Engineer: The site on this cyclase/dehydrase from Spongiibacteraceae is a largely hydrophobic helical stretch beside strands and loops that carry polar and charged groups. A binder has to cover the greasy surface while accommodating its polar rim. We begin with an 80-residue helical minibinder.

The target sequence: MTEINRSALLPYPADQIYRLINDIEAYPEYMDECVNAEIYVTGQDEQGFDFMEARLDLSKAGFQHSLTTRNRLVPPGRVEMSLVDGPVERFSGLWVVQPLSDAACKVSLALSFSVSSMMLNVAVKVLFDPLADDLVNSLVKRAHHLYQQR

The starting binder: SDEEILAELEEIFKQNVELVEEAEDADAEEQAEITEEMQELADEADELMEELEDEKVAAEAAFIQFALKVNLKDVIKANQ

Predicted structure:
Amino acid sequence: MTEINRSALLPYPADQIYRLINDIEAYPEYMDECVNAEIYVTGQDEQGFDFMEARLDLSKAGFQHSLTTRNRLVPPGRVEMSLVDGPVERFSGLWVVQPLSDAACKVSLALSFSVSSMMLNVAVKVLFDPLADDLVNSLVKRAHHLYQQR
Amino acid sequence: SDEEILAELEEIFKQNVELVEEAEDADAEEQAEITEEMQELADEADELMEELEDEKVAAEAAFIQFALKVNLKDVIKANQ
């Protein structure tokens, strides 16, 4: 089991950041590694939470692959992600947007995954440690672009 | 077999990781030799990837292939 955790403090209300995280179709506009993003399915699960299933087409260092995730929206600030299709055996992800005040929040991303061998697990970490940094940093930059007063 | 090919790829990656560690203390001439060796490992991995038949095994092995190339780029960048 490999775990990757990243967080950032943002001078914006939590609900703005929560909406930004869930605007998946906009990811190719600001995430360099994301070539395409498409929502295929929306609905509600058996517990009444909204969900979406989305495919992300990713490219880094000449390597291209796709992930299809199911994102379960748990208001006010959680997004629980599981893998529908992709190259790892087990994957779960969690976005948490925690309000710090009416005008500030902490955004956190936690990724967990496992693969069949220890060396493959090391290889996956080489790829995903910087990816988690890039996701959080790209989100921060996008929030500044969209919400920062000049 | 795909299992044997994956085991070879894992050994190649182990050598790649050892070379990354060696590069941390290497002088410029040693780092040039290390990056050449790392390139050879990446080329060998590319050839092995062509022999894989099972899509699930190929998808797992692709992480190794990609990690080899990321590590090589990182070593080269650290020397500039």
């Amino acid at each position: 089991m490999t775990e990757i955790n990243r967080s950032a403090l943002l001078p914006y209300p939590a609900d703005q950041i929560y909406r930004l995280i869930n605007d998946i179709e906009a990811y190719p506009e600001y995430m360099d590694e994301c070539v395409n993003a498409e929502i295929y399915v929306t609905g509600q699960d058996e517990q009444g939470f909204d969900f979406m299933e989305a495919r992300l087409d990713l490219s880094k260092a000449g390597f291209q692959h796709s992930l299809t995730t199911r994102n379960r929206l748990v208001p006010p600030g959680r997004v629980e992600m599981s893998l529908v299709d992709g190259p790892v055996e087990r994957f779960s992800g969690l976005w948490v947007v925690q309000p710090l005040s009416d005008a500030a929040c902490k955004v956190s991303l936690a990724l967990s995954f496992s693969v069949s061998s220890m060396m493959l697990n090391v290889a996956v970490k080489v790829l995903f440690d910087p990816l988690a940094d890039d996701l959080v940093n790209s989100l921060v930059k996008r929030a500044h672009h969209l919400y920062q007063q000049r | 077999s795909d299992e044997e090919i994956l085991a070879e790829l894992e050994e190649i990656f182990k050598q790649n990781v050892e070379l990354v560690e060696e590069a941390e203390d290497a002088d410029a001439e040693e780092q040039a030799e290390i990056t050449e060796e790392m390139q050879e490992l990446a080329d060998e991995a590319d050839e092995l990837m062509e022999e894989l038949e099972d899509e699930k095994v190929a998808a797992e092995a692709a992480f190794i292939q990609f990690a080899l190339k990321v590590n090589l780029k990182d070593v080269i960048k650290a020397n500039q």

Analyst: Every structure and binding outcome here is a computed prediction, not a laboratory measurement. At the start, the binder's helix 1 lies against target Met119, Val122 and Ala123, while helix 3 runs from target Pro87 across Leu120 to Val126 and Leu127. All mutations are in the binder, and each candidate is compared with the reference, the best design so far.

Engineer: With proline in place of Phe13, tyrosine in place of Phe63 and alanine in place of Val70, do we lose affinity?

Analyst: Yes, predicted affinity falls, so the starting design stays. Phe13 covers target Met119, Val122 and Ala123, binder Phe63 sits among target Pro87, Val124 and Phe128, and Val70 meets target Val126. The candidate has no reliable placement. Proline may disrupt helix 1, but the three effects cannot be separated.

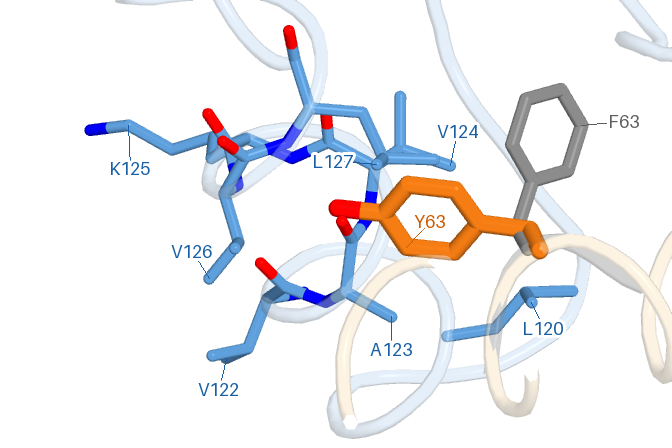
Tyrosine (orange) in place of binder Phe63 (gray), overlaid on the earlier pose, with target residues including Val124 and Leu127 in blue. In every panel, a dashed line is a polar contact in that particular model; the discussion ignores those that don't recur across predictions.

Engineer: Classify leucine in place of Val17, arginine in place of Ala59 and methionine in place of Phe66: enhancing, neutral or detrimental?

Analyst: Strongly enhancing, by prediction, and this becomes the reference. On helix 3, Met66 keeps the old contact with target Leu127 and trades target Lys60 for target Phe63 and His65, perhaps because a flexible chain fits that strand better. Leu17 newly grazes target Met119 and Val122, while Arg59 only brushes target Gly86 and Pro87, the proline Ala59 rested on. No single mutation can take the credit.

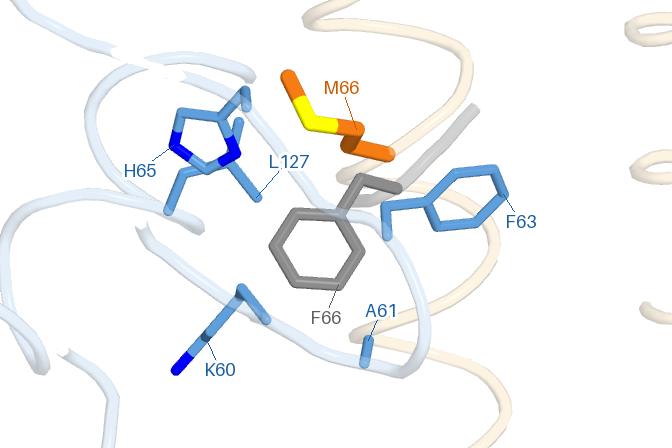
Methionine in place of Phe66, with target Lys60, Phe63, His65 and Leu127.

Engineer: Would one anticipate a drop in predicted binding with leucine in place of Ala67?

Analyst: Yes, much weaker binding is predicted, so alanine stays. Its methyl group sits on helix 3 against target Ala123, Val126 and Leu127. With leucine, no dependable complex emerges, which suggests the helices approach too closely for a larger side chain.

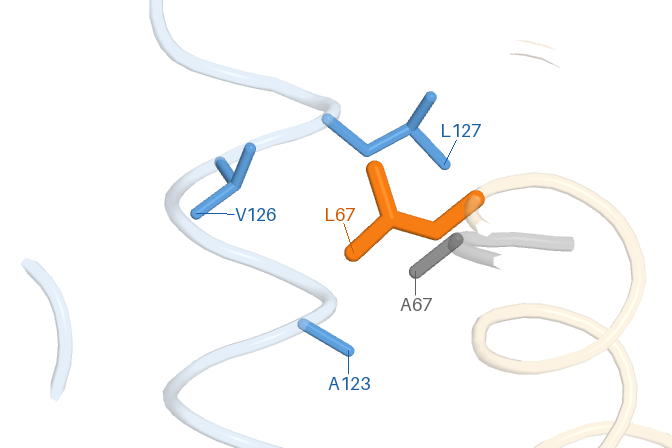
Leucine in place of Ala67, with target Ala123, Val126 and Leu127.

Engineer: Is the candidate with leucine in place of Phe13, lysine in place of Glu24 and glutamine in place of Glu60 worse at binding than the reference?

Analyst: Yes, it is predicted to be worse, and is dropped. Leu13 keeps target Met119 and Ala123 but misses Val122. Gln60 stays on target Leu120 without glutamate's hydrogen bonds to target Ser116, and loop position 24 has no steady contact either way. Those losses may outweigh a new salt bridge from Arg59 to target Asp85.

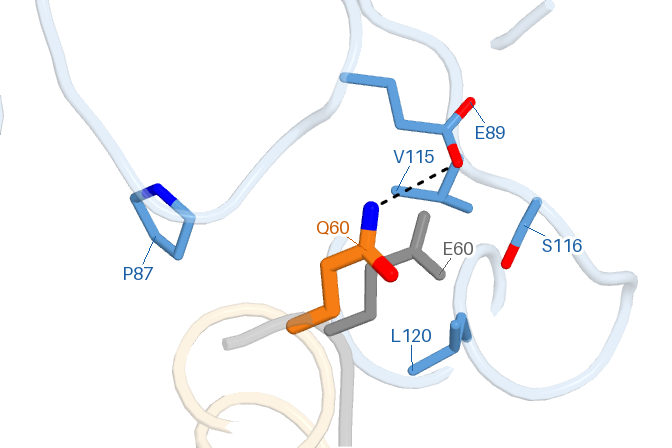
Glutamine in place of Glu60, with target Glu89, Ser116 and Leu120.

Engineer: Summarise the binding consequence of methionine in place of Glu10 and phenylalanine in place of Ile64.

Analyst: Greatly reduced predicted binding, so neither is kept. Met10 retains target Met119 but cannot make glutamate's hydrogen bond to target Ser117. Phe64 spreads from target Leu120 onto Met119 and Ala123. The lost bond or crowding by the ring could be responsible; broader hydrophobic contact does not guarantee improvement.

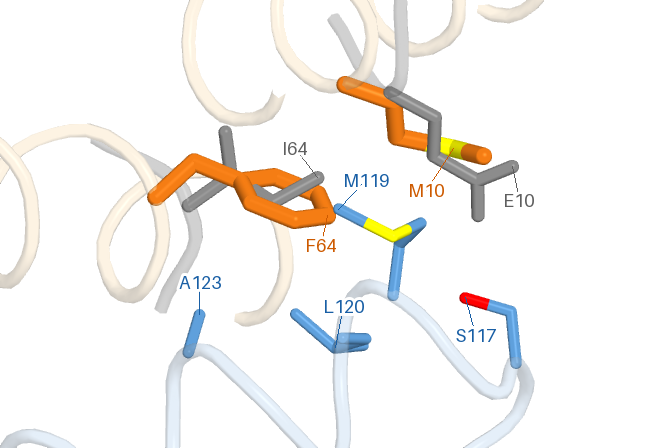
Phenylalanine in place of Ile64 and methionine in place of Glu10, with target Ser117, Met119, Leu120 and Ala123.

Engineer: If we put glutamine in place of Glu60 and histidine in place of Lys69, do we lose affinity?

Analyst: No, we gain predicted affinity, and this is the new reference. Glu60 lies near the like charge of target Glu89. Neutral Gln60 hydrogen-bonds to that residue instead, giving up the bonds to target Ser116, and Arg59 pairs with target Asp85. His69 rests on target Phe63, as lysine did. Relief of repulsion is plausible, but Gln60 and the salt bridge also occur in a losing candidate, so neither is established as the cause.

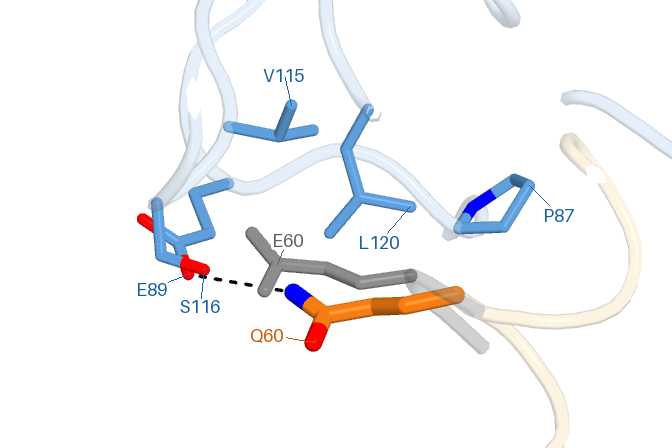
Glutamine in place of Glu60, with target Pro87, Glu89, Ser116 and Leu120.

Engineer: How would you classify phenylalanine in place of Leu17, isoleucine in place of Gln65 and tyrosine in place of Lys73?

Analyst: Strongly detrimental in the prediction, and the reference stands. There, Leu17 skims target Met119 and Val122, Gln65 meets target Phe63, and Lys73 meets target Ala61. The candidate cannot be placed with confidence, so its contacts offer no explanation.

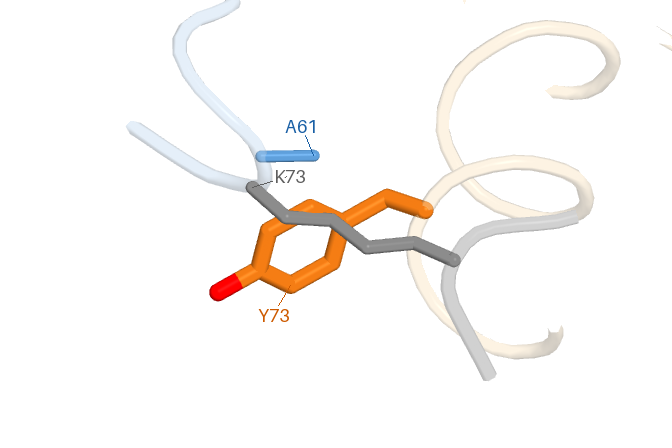
Tyrosine in place of Lys73, with target Ala61.

Engineer: Is weaker binding expected with lysine in place of Glu10, tyrosine in place of Arg59 and threonine in place of His69?

Analyst: Yes, far weaker binding is expected, and none carries forward. The mutations reverse the charge beside target Ser117, remove the positive partner of target Asp85 and shorten the side chain on target Phe63. Any of these might matter, and the bound arrangement is too uncertain to say which.

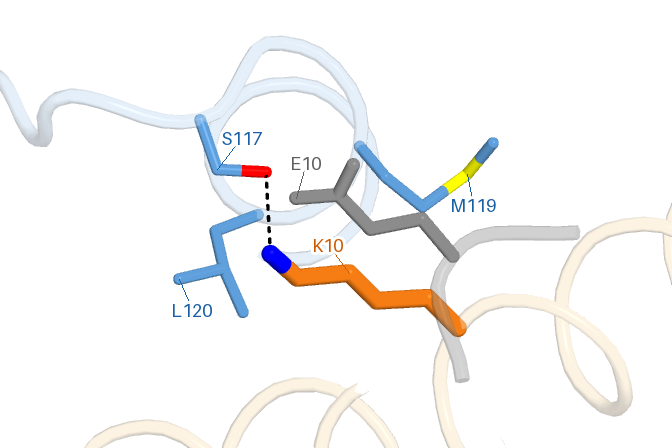
Lysine in place of Glu10, with target Ser117, Met119 and Leu120.

Engineer: Is binding worse with glutamate in place of Leu6, isoleucine in place of Lys14 and tryptophan in place of Val70?

Analyst: Yes, modelled binding is worse, so we keep the reference. On helix 1, position 6 loses its faint touch on target Leu120, while Ile14 settles more fully onto target Met119. Trp70 keeps target Lys60 but leaves Val126 for Ala61 and Leu127, and Lys73 loses target Ala61. The large ring may displace its neighbour.

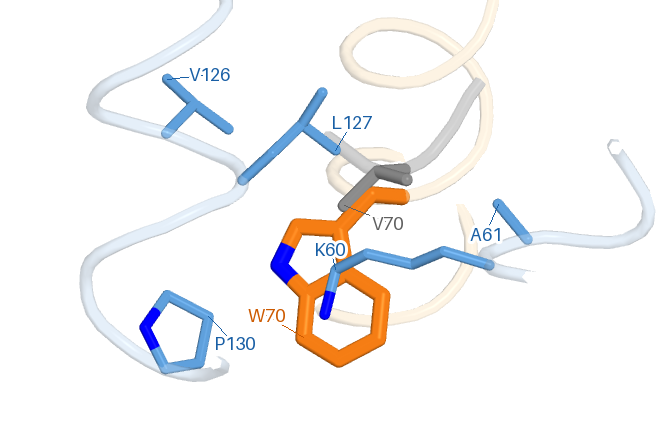
Tryptophan in place of Val70, with target Lys60, Ala61, Val126 and Leu127.

Engineer: Summarise what asparagine in place of Phe13 does to binding.

Analyst: Sharply reduced binding is predicted, and Phe13 stays. Its ring covers target Met119, Val122 and Ala123, whereas the asparagine candidate finds no convincing fit. This mutation comes alone, and the likely reason is that a small polar amide cannot bury that nonpolar patch.

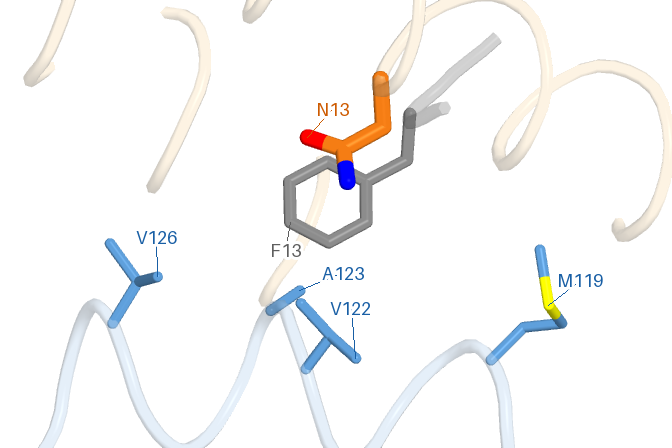
Asparagine in place of Phe13, with target Met119, Val122, Ala123 and Val126.

Engineer: With tryptophan in place of Lys73, do we lose affinity?

Analyst: No, predicted affinity is roughly kept, and the reference is unchanged. Lys73, late in helix 3, touches target Ala61, while tryptophan finds no lasting partner. That contact therefore seems to contribute little.

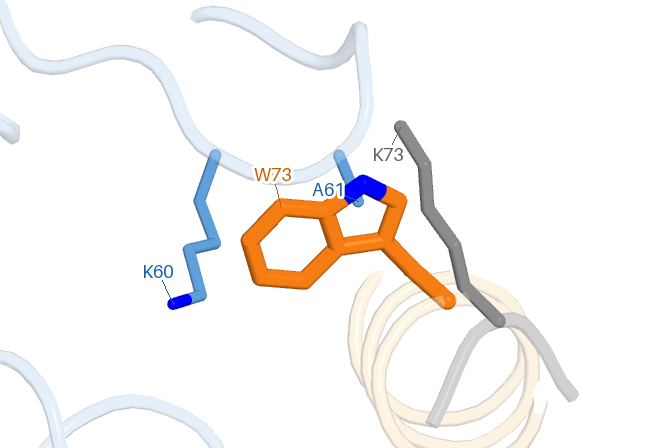
Tryptophan in place of Lys73, with target Lys60 and Ala61.

Engineer: Classify the effect of aspartate in place of Phe13, arginine in place of Gln65 and alanine in place of Met66.

Analyst: Severely detrimental, as computed, so all are discarded. No trustworthy complex results. Aspartate would bring charge to the greasy patch around target Met119, arginine alters a contact with target Phe63, and alanine lacks methionine's reach toward target His65 and Leu127. Given the asparagine result, losing Phe13 may be enough.

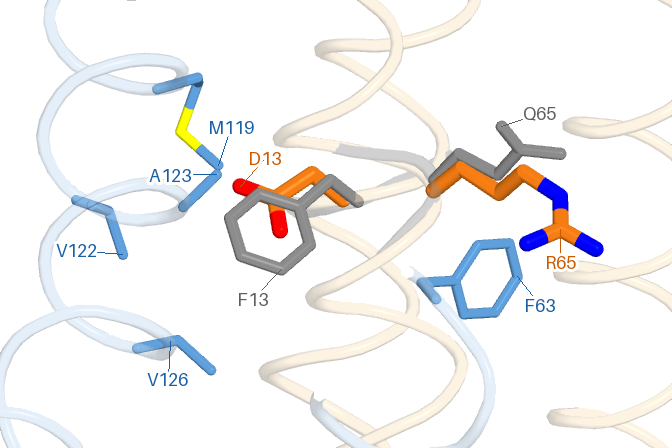
Aspartate in place of Phe13 and arginine in place of Gln65, overlaid on the earlier pose, with target Phe63, Met119, Val122 and Ala123.

Engineer: Would one anticipate a fall in predicted binding with tyrosine in place of Val70?

Analyst: Yes, weaker binding is predicted, and valine stays. Tyrosine keeps valine's contacts with target Lys60 and Val126 and adds Leu127 and Pro130. Lys73 loses target Ala61, but that seems dispensable, so the contacts do not readily explain the decline. As with tryptophan at position 70, the ring may be too bulky.

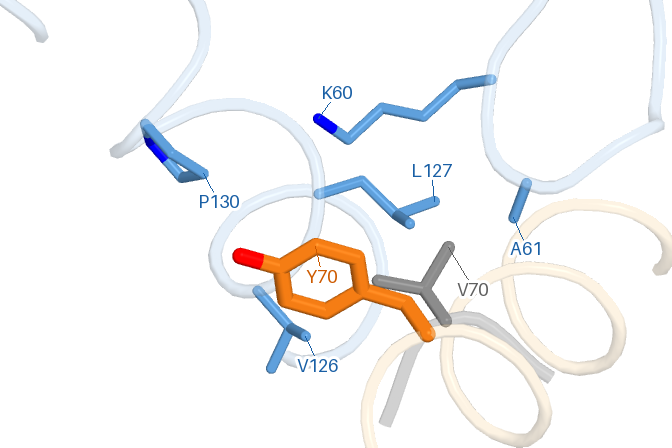
Tyrosine in place of Val70, with target Lys60, Val126, Leu127 and Pro130.

Engineer: Is binding worse with glutamine in place of Glu10, lysine in place of Arg59 and valine in place of Ala67?

Analyst: Yes, it is predicted to be far worse, and the reference holds. Gln10 preserves the hydrogen bond to target Ser117, but Lys59 does not pair with target Asp85. Val67 adds target Leu127 to alanine's contacts, while Val70 loses target Val126 and Lys73 loses target Ala61. Valine may wedge the helices apart, consistent with the leucine result at 67, though it is not tested alone.

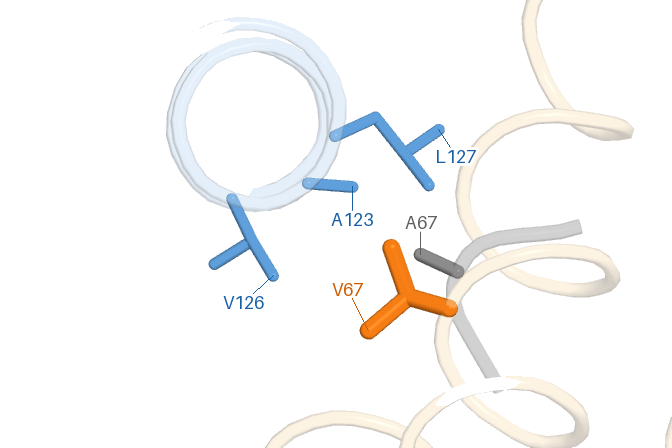
Valine in place of Ala67, with target Ala123, Val126 and Leu127.

Engineer: Summarise the binding consequence of glycine in place of Ala61.

Analyst: Enhanced predicted binding, making this the reference. Binder Ala61, on helix 3, only grazes target Leu120, and glycine makes no steady contact. Elsewhere, Leu17 settles onto target Met119, and binder Phe63 exchanges target Val88 for Phe128. A small shift in seating is possible, but the local contacts do not explain the gain.

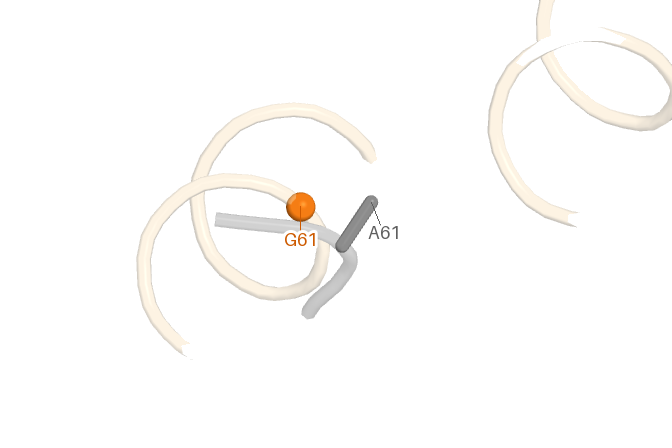
Glycine in place of Ala61, with no target residue close enough to be drawn.

Engineer: If we put isoleucine in place of Val57, do we lose affinity?

Analyst: No, computed affinity is about the same, and valine is retained. Neither side chain engages the target steadily from this early part of helix 3, which probably explains the indifference.

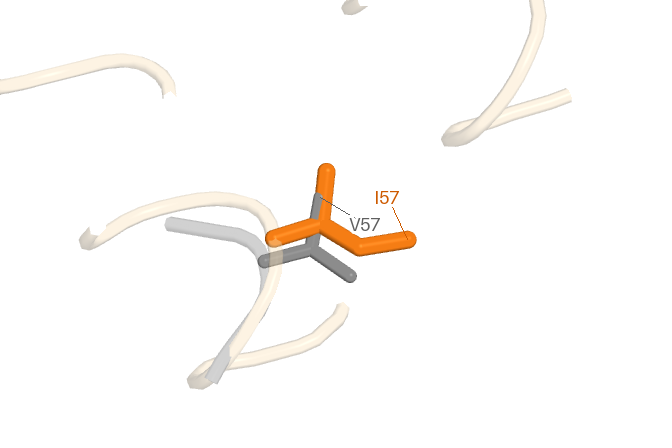
Isoleucine in place of Val57, with no target residue near enough to be shown.

Engineer: Which design is best overall?

Analyst: The one with leucine in place of Val17, arginine in place of Ala59, glutamine in place of Glu60, glycine in place of Ala61, methionine in place of Phe66 and histidine in place of Lys69. It is predicted to bind far better than the start, with a confidently modelled interface.

Its sequence: SDEEILAELEEIFKQNLELVEEAEDADAEEQAEITEEMQELADEADELMEELEDEKVARQGAFIQMALHVNLKDVIKANQ

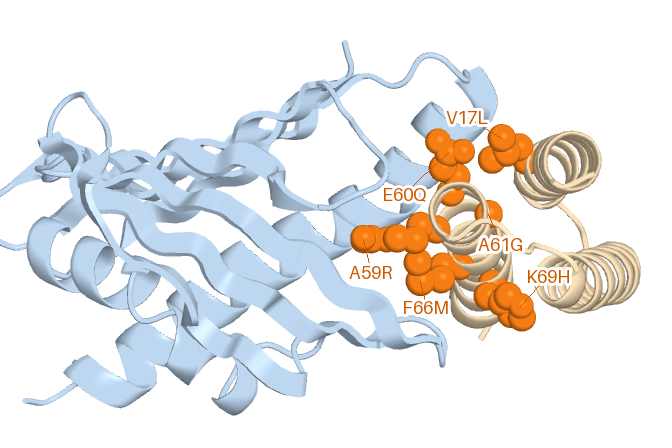
The final complex, with the target pale blue, the binder pale orange and side chains that differ from the start as orange spheres.

Engineer: What does this target want from a binder?

Analyst: The predictions favor hydrophobic side chains sized to fit the target helix. The clearest cases are a large nonpolar ring at binder position 13, over target Met119, Val122 and Ala123, a small alanine at 67, and a compact valine at 70. Binder Phe63, Ile64, Leu17 and the flexible Met66 complete that surface, although their separate contributions are untested. Glycine is favored over alanine at 61, for unclear reasons.

At the rim, the favored design offers a hydrogen-bond partner at 10 for target Ser117, arginine at 59 for target Asp85, and a neutral amide at 60 where glutamate would face target Glu89. Those preferences come from combined mutations and are less certain. The predictions argue against polar residues at 13, larger side chains at 67 and aromatic rings at 70, even where the extra bulk touches more of the target.